The target is the ribonuclease P protein component from Neisseria.

Target sequence: MQVLQSDINPYGHARLGLVVGKKAAKRANERNYMKRVIREWFRCHKNELPPRDFVVRVKQRFDRSSFTEARRELAQLMLSQKS

Starting antibody Fv, numbered sequentially along each chain: VH: EVQLVQSGAEVKKPGASVKVSCKASGYNFTVYRTYWVRQAPGQGLEWIGEIDHYNGEANFNEKFKSRATLTVDTSTSTAYLELSSLRSEDTAVYYCARLYLASYWGQGTLVTVSS VL: DIQMTQSPSSLSASVGDRVTITCKASQNVNYNLAWFQQKPGKAPKGLIYSADLLQSGVPSRFSGSGSGTDFTLTISSLQPEDFATYYCQQRYNNRYTFGQGTKVEIK

A model of the two together, with the target as the first chain:
């Protein structure tokens, strides 16, 4: 996955954008699974995130068998130890 | 360098209130949340609440919701915990910490409640 | 609220030992679990976030595992500076509940 962050947004809380295209997965149910995983992660961590806009782009398909690795990658990209 | 510097030790009587300050430096104060934790002598860590510095909204452990107030002063980069109706079991070291990863903590403030 | 139970409450170990501490949540907390180390008279120090991710500057002998309700902190080879009290903390849904702590003492 790739994560891009904006500067501080004017909304006062973290916001999520998703890019899950056919290059990541051709089937809609596969794309929808990946979107649900990322949205649920975001909902559970929203208060730990700074008030920036985060755009998450999925480059490669992940599924139930690779969930643990995908979750780890997402956490590392979103919760980096920057000031 | 990120620092959280807390106010000094306090001695209070039962029924009084205490206000602990936590002055932040080395980061964008309004971007991050602060949470408050206490530790009674010989006991574990207990979460009190957290505050959003951007809008001033607080979220509490239900145990403290009726007696605790969290505020911020963005002009001085300082967070405050006020605890009212003090009892002897409120004797503890009170910590502030930056919520994001909780990598930065204040030095602690001992509050002693005794007759 | 979600309760966090650590096991054991204390343990004695020697330098070089493998130490395992467990943490059980009363409800599913997904991977929203952190581990902290605290030495006497000091503020807690973050070790692990998101169940199994090592915080910056933390030695690689520390590792975390688990998800849902059952979590483990492992110290692969205990060092003299590791004698401390360890706490788990759930961070699910904007709540921040600690376990009761595990004291690791010199044998």
């Amino acid at each position: 996955m790739q994560v891009l962050q904006s500067d501080i947004n004017p909304y006062g809380h973290a916001r999520l954008g998703l890019v899950v295209g056919k290059k990541a997965a051709k089937r809609a149910n596969e794309r929808n699974y990946m979107k649900r995983v990322i949205r649920e992660w975001f909902r559970c961590h929203k208060n730990e995130l700074p008030p920036r806009d985060f755009v998450v782009r999925v480059k490669q398909r992940f599924d139930r068998s690779s969930f643990t690795e995908a979750r780890r990658e997402l956490a590392q990209l979103m919760l980096s130890q920057k000031s | 360098e990120v620092q959280l510097v807390q106010s000094g030790a306090e001695v209070k009587k039962p029924g009084a209130s205490v206000k602990v300050s936590c002055k932040a430096s080395g980061y964008n104060f309004t971007v991050y949340r602060t949470y408050w934790v206490r530790q009674a002598p010989g006991q574990g860590l207990e979460w009190i609440g957290e505050i959003d510095h951007y809008n001033g909204e607080a979220n509490f452990n239900e145990k403290f919701k009726s007696r605790a107030t969290l505020t911020v002063d963005t002009s001085t980069s300082t967070a405050y915990l006020e605890l009212s109706s003090l009892r002897s079991e409120d004797t503890a070291v009170y910590y502030c910490a930056r919520l994001y990863l909780a990598s930065y903590w204040g030095q602690g403030t001992l509050v002693t409640v005794s007759s | 609220d979600i309760q966090m139970t650590q096991s054991p409450s204390s343990l004695s170990a020697s330098v070089g030992d493998r130490v395992t501490i467990t943490c059980k949540a009363s409800q599913n907390v997904n991977y929203n679990l952190a581990w902290f180390q605290q030495k006497p008279g000091k503020a807690p120090k973050g070790l692990i976030y998101s169940a199994d991710l090592l915080q910056s500057g933390v030695p690689s002998r520390f590792s975390g595992s688990g998800s849902g309700t059952d979590f483990t902190l492992t110290i692969s080879s205990l060092q003299p500076e590791d004698f401390a009290t360890y706490y788990c903390q759930q961070r699910y849904n904007n709540r921040y509940t600690f376990g009761q702590g595990t004291k690791v003492e010199i044998k």

All structures and outcomes described here are computed predictions, not measurements.

## Light-chain R91L

Can leucine stand in for light-chain Arg91 in CDR-L3? With R91L, predicted affinity falls far below that of the starting design, our first template. The arginine lies against target Glu48 and forms a salt bridge with it. Leucine cannot pair with that charge, a likely cause of the drop, though the mutant yields no reliable structure to inspect.

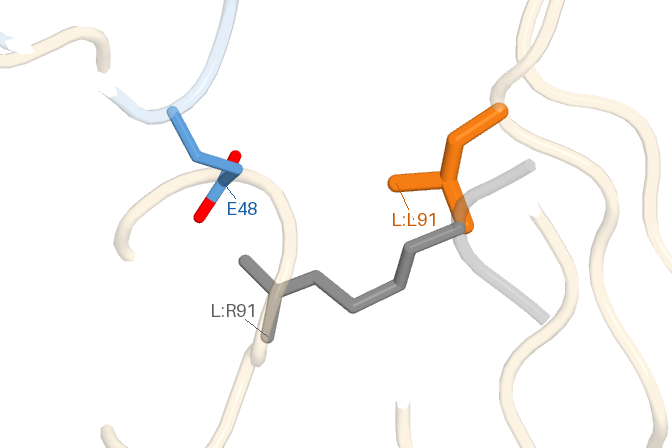
Light-chain R91L beside target Glu48, with the old side chain in gray, the new one in orange and the target in blue. These views use one predicted model apiece and draw its polar contacts as dashes; some don't hold up in repeat predictions, and the text doesn't count them.

## Heavy-chain Y32R

What does arginine do in place of heavy-chain Tyr32 in CDR-H1? Y32R is predicted to be neutral. A hydrogen bond to the target backbone moves from Lys82 to Glu48, and the antibody settles differently, losing some contacts elsewhere while light-chain Tyr92 comes to rest against target Arg43. The changes appear to cancel.

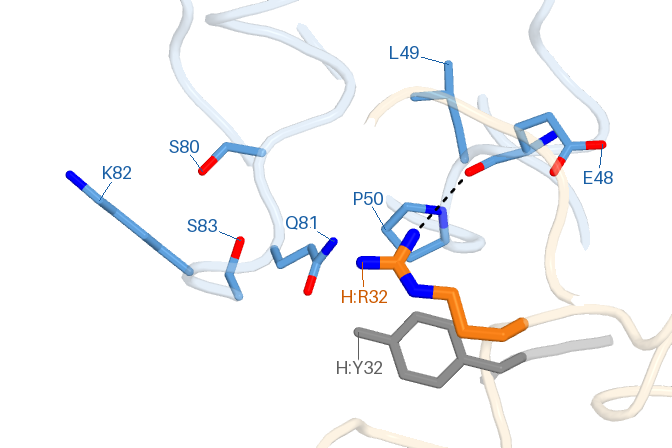
Heavy-chain Y32R near target Glu48 and Lys82.

## Light-chain R91P

How does proline fare at light-chain position 91? R91P makes the modelled interaction much weaker, and the antibody cannot be placed with confidence. Proline may distort the loop, but the simpler explanation is the one it shares with leucine: neither offers target Glu48 a positive charge.

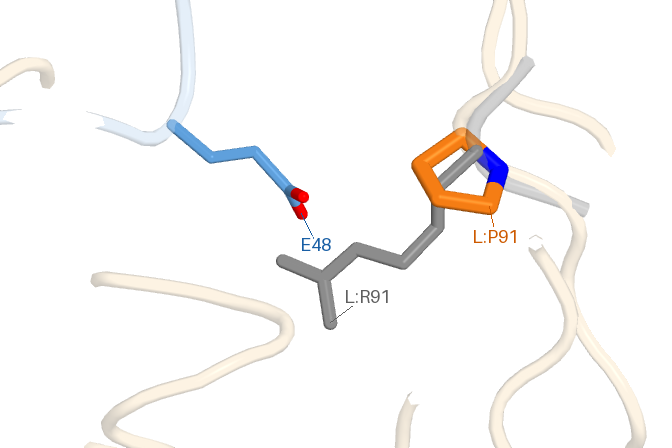
Light-chain R91P, overlaid on the template's pose, beside target Glu48.

## Heavy-chain R33K and Y54A

What happens when heavy-chain R33K in CDR-H1 is paired with Y54A in CDR-H2? Predicted affinity rises, and this mutant becomes the template. Lysine keeps the arginine's hydrogen bond to the backbone of target Asn47, while alanine gives up the tyrosine's contact with target Gly12. Heavy-chain Leu101 also gains contact with target Ser80. These changes do not clearly explain the gain, and neither substitution can be credited alone.

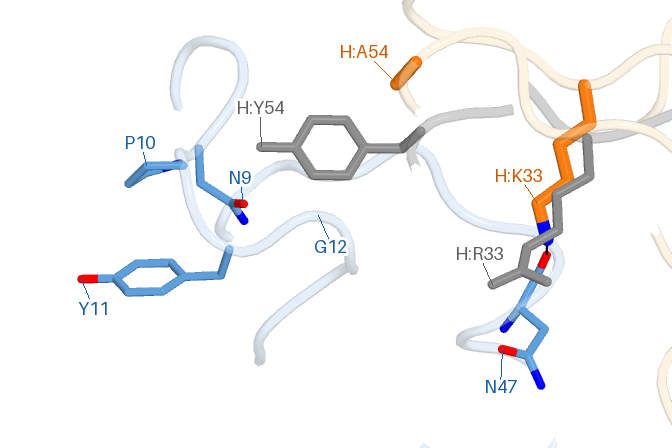
Heavy-chain R33K and Y54A near target Asn47 and Gly12.

## Heavy-chain L101G

Does heavy-chain Leu101 in CDR-H3 need its side chain? With L101G the modelled interaction gets much stronger, so glycine joins the template. Leucine rests against target Leu79 and Ser80, whereas glycine only grazes Leu79. Lost contact alone does not explain the result; perhaps the smaller, more flexible residue lets the loop fit with less strain.

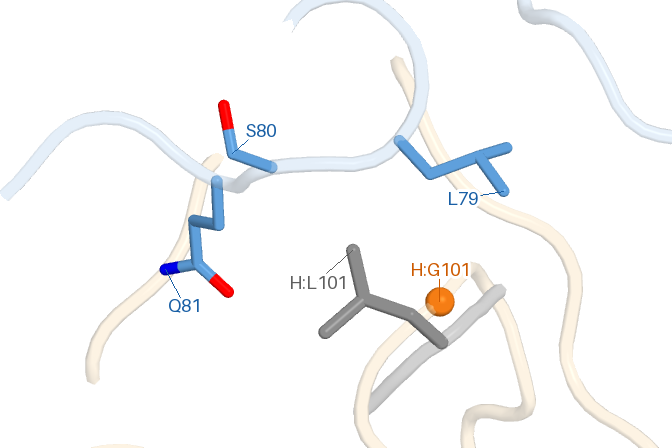
Heavy-chain L101G beside target Leu79, Ser80 and Gln81.

## Heavy-chain R98Q

Does the charge on heavy-chain Arg98 in CDR-H3 matter? R98Q leaves predicted affinity about the same and is not kept. The hydrogen bond to target Gln81 fades to a faint contact, but heavy-chain Tyr32 picks up interactions with target Pro50, Gln81 and Lys82, which may compensate.

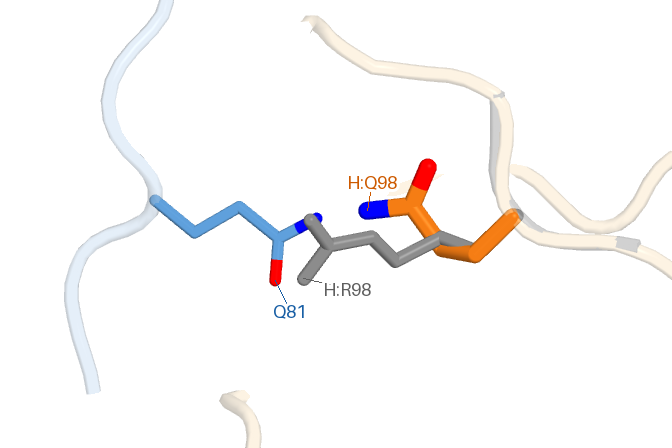
Heavy-chain R98Q beside target Gln81.

## Heavy-chain D52R

What comes of reversing the charge at heavy-chain Asp52 in CDR-H2? D52R is predicted to be beneficial and enters the template. Aspartate has no consistent contact with the target, while the longer arginine hydrogen-bonds to the backbone of target Asn47 and Leu49. Its reach and its hydrogen-bond donors probably suit those backbone carbonyls. Heavy-chain Thr30 also gains contact with target Ile8.

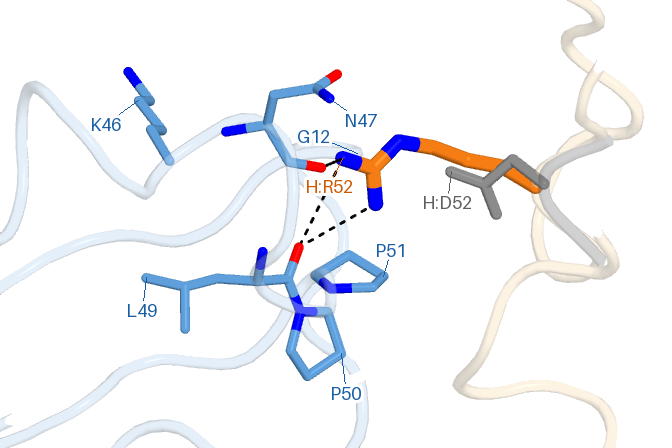
Heavy-chain D52R near target Asn47 and Leu49.

## Light-chain Y96S

Can serine replace light-chain Tyr96 in CDR-L3? The modelled interaction hardly changes with Y96S, and the template keeps its tyrosine. The ring only brushes target Glu48 and serine makes no lasting contact, so there seems to be little to lose.

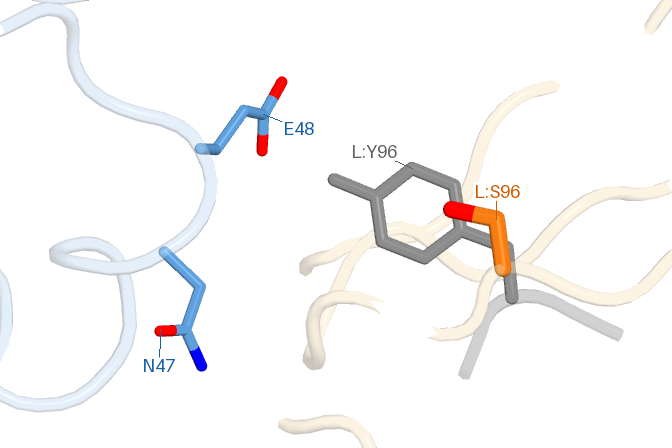
Light-chain Y96S near target Asn47 and Glu48.

## Heavy-chain A54Y and light-chain L53R

What if heavy-chain A54Y restores the original tyrosine while light-chain L53R puts arginine into CDR-L2? Predicted affinity is much lower. The tyrosine contacts target Gly12 and Pro51, but heavy-chain Arg52 loses its hydrogen bond to target Leu49.

Light-chain Leu53 lies across target Arg72, Ala75 and Gln76, whereas arginine engages only Gln76, adding a hydrogen bond there. Reduced packing and a positive charge near target Arg72 are plausible costs, but the two substitutions' effects cannot be separated.

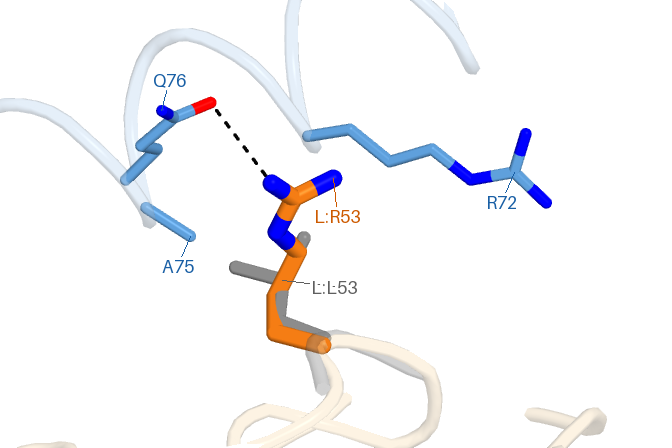
Light-chain L53R beside target Arg72, Ala75 and Gln76.

## Light-chain D52Q

Can glutamine do the job of light-chain Asp52 in CDR-L2? D52Q is predicted to be strongly deleterious. Salt bridges to target Arg71 and Arg72 give way to ordinary hydrogen bonds, and light-chain Ser50 loses its backbone hydrogen bond to target Arg71. The paired arginines seem to need a negatively charged partner, which a neutral amide cannot provide.

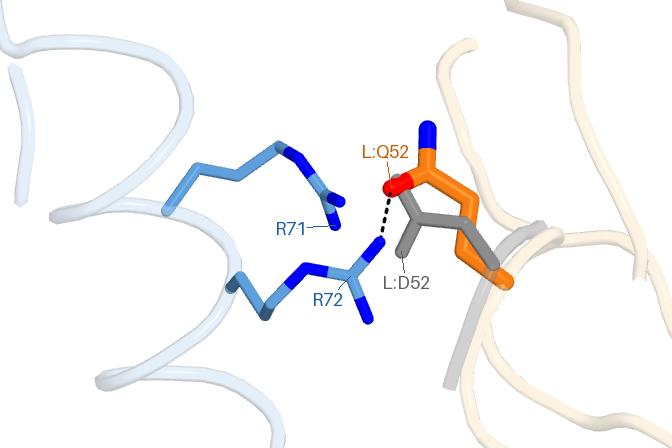
Light-chain D52Q beside target Arg71 and Arg72.

## Light-chain N94F

What does an aromatic ring do in place of light-chain Asn94 in CDR-L3? Predicted affinity holds steady with N94F, which is not carried forward. Both asparagine and phenylalanine merely skim target Asn47, so the added bulk finds no new surface to use.

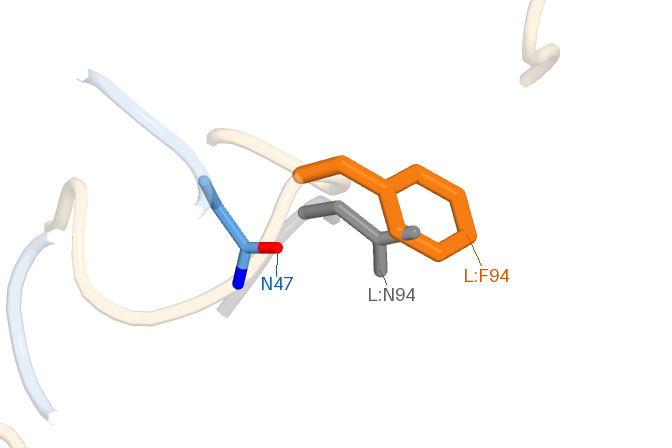
Light-chain N94F beside target Asn47.

## Heavy-chain A54L

How does leucine compare with alanine at heavy-chain position 54? A54L is predicted to be neutral, and alanine stays. Leucine nestles against target Ile8 and Pro51, where alanine scarcely reaches Pro51. There is evidently room for a larger side chain, but the extra contact brings no clear benefit.

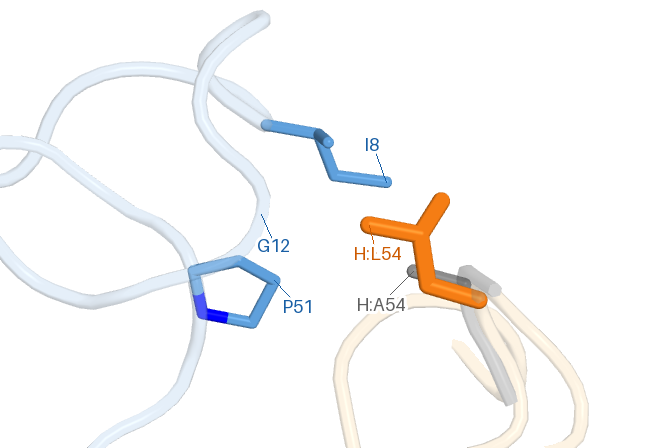
Heavy-chain A54L near target Ile8, Gly12 and Pro51.

## Heavy-chain Y32N

Does heavy-chain Tyr32 need to be large? With Y32N the modelled interaction is about as strong as before, and the template is unchanged. Tyrosine leans on target Gln81, which asparagine hardly reaches, and heavy-chain Thr30 loses contact with target Ile8. Together with Y32R, this suggests a tolerant position.

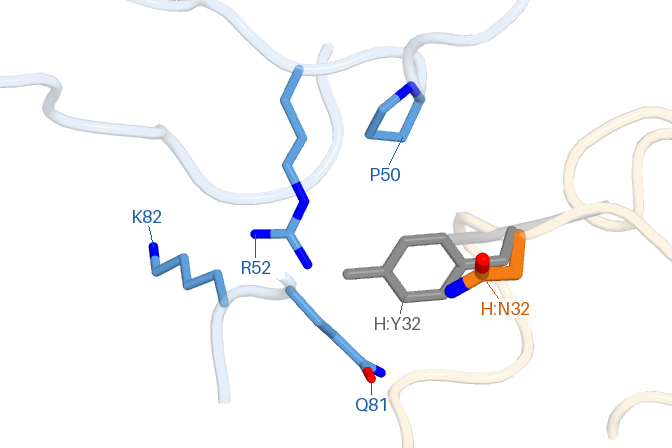
Heavy-chain Y32N near target Pro50 and Gln81.

## Heavy-chain L99H and light-chain Y31D

What follows from combining heavy-chain L99H in CDR-H3 with light-chain Y31D in CDR-L1? Predicted affinity stays level, and neither is kept. Histidine, like leucine, makes only marginal contact with target Glu48. Aspartate retains the tyrosine's contact with target Arg71, adding a salt bridge to it and a hydrogen bond to target His45. However, light-chain Ser50 loses a hydrogen bond to that same arginine, possibly offsetting the new bonds.

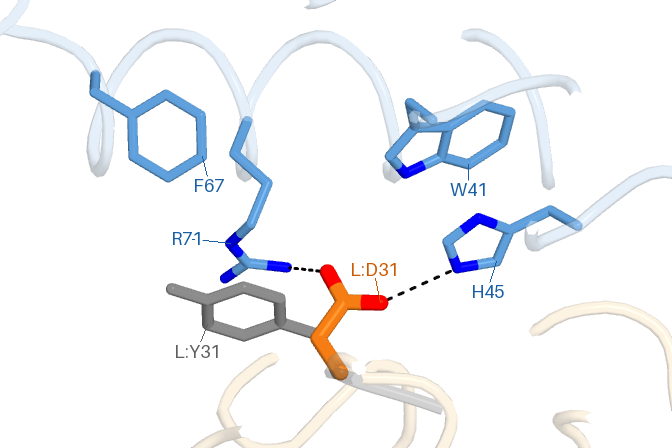
Light-chain Y31D near target His45 and Arg71.

## Light-chain Y92E

How does glutamate fare in place of light-chain Tyr92 in CDR-L3? Predicted affinity falls sharply with Y92E. The tyrosine sits against target Cys44, while glutamate finds no stable partner. Losing the ring's packing is a likely cause, and a negative charge may also be unwelcome here.

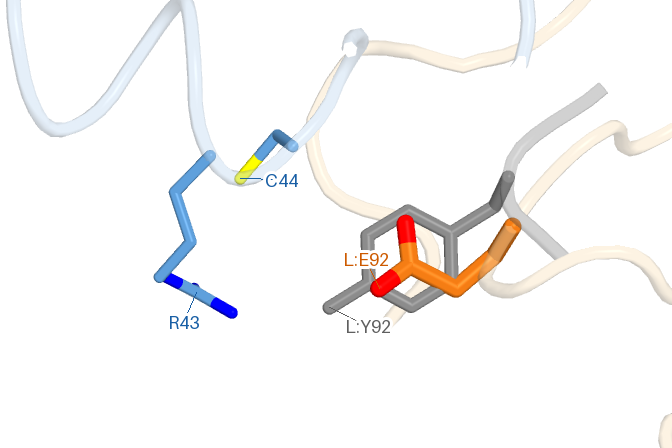
Light-chain Y92E beside target Arg43 and Cys44.

## Light-chain N94T

What about threonine at light-chain position 94? N94T is predicted to be neutral, so asparagine remains. Threonine turns a glancing contact with target Asn47 into closer packing, yet as with phenylalanine, the identity of this side chain seems to matter little.

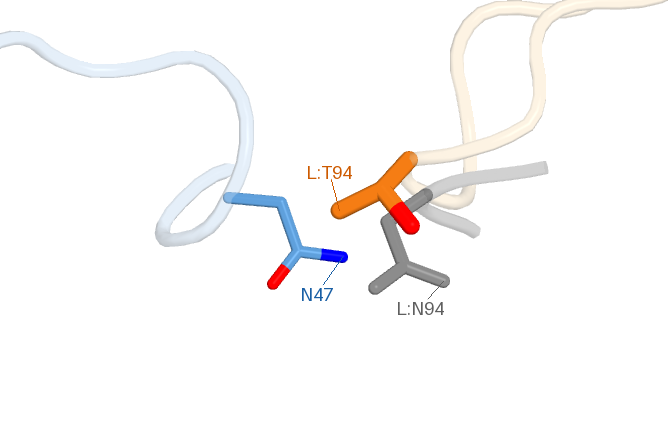
Light-chain N94T beside target Asn47.

## Heavy-chain L99R and light-chain Y96V

What do heavy-chain L99R and light-chain Y96V do together? The modelled interaction gets weaker. Both original residues sit at the fringe of target Glu48; arginine now forms a salt bridge with it, while valine makes no regular contact. Heavy-chain Thr30 also slips off target Ile8. Since light-chain Arg91 already pairs with that glutamate, a second arginine may crowd the site, though neither substitution is tested alone.

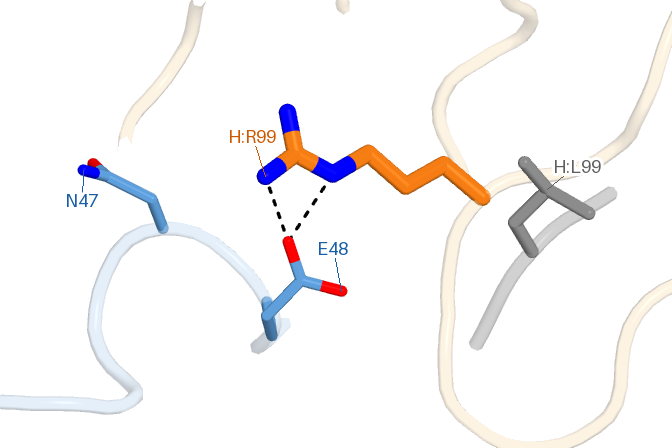
Heavy-chain L99R near target Asn47 and Glu48.

## The final design

The best design carries heavy-chain R33K, D52R, Y54A and L101G, with the light chain unchanged. Its predicted affinity is much higher than the starting design's, and its interface is modelled with confidence.

Final sequence: VH: EVQLVQSGAEVKKPGASVKVSCKASGYNFTVYKTYWVRQAPGQGLEWIGEIRHANGEANFNEKFKSRATLTVDTSTSTAYLELSSLRSEDTAVYYCARLYGASYWGQGTLVTVSS VL: DIQMTQSPSSLSASVGDRVTITCKASQNVNYNLAWFQQKPGKAPKGLIYSADLLQSGVPSRFSGSGSGTDFTLTISSLQPEDFATYYCQQRYNNRYTFGQGTKVEIK

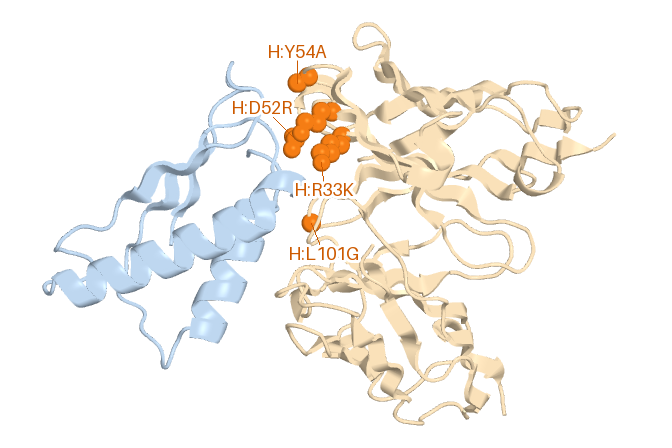
The final complex, with the target in pale blue, the antibody in pale orange and the substituted side chains as orange spheres.

## What this target wants

The predictions favor a light chain that matches the target's charges: positive Arg91 for target Glu48, and negative Asp52 for target Arg71 and Arg72. They also favor the ring of light-chain Tyr92 against target Cys44 and, less certainly, nonpolar light-chain Leu53 along the target helix at Ala75.

In the heavy chain, they favor a long hydrogen-bond donor at position 52, reaching the backbone of target Asn47 and Leu49, and glycine at 101, whose backbone hydrogen-bonds to target Glu48 in the final model. Heavy-chain Lys33 and Ala54 are supported as a pair. Heavy-chain Tyr100 makes broad contact around target Glu48 and Leu79, but is never varied.

Heavy-chain positions 32 and 98 and light-chain positions 94 and 96 tolerate the single substitutions tried, without predicted gain. The changes to avoid, on these predictions, are removing the charge from light-chain Arg91 or Asp52 and replacing light-chain Tyr92 with an acid. Arginine at light-chain 53 or heavy-chain 99 also looks risky, although each appears only in a double mutant.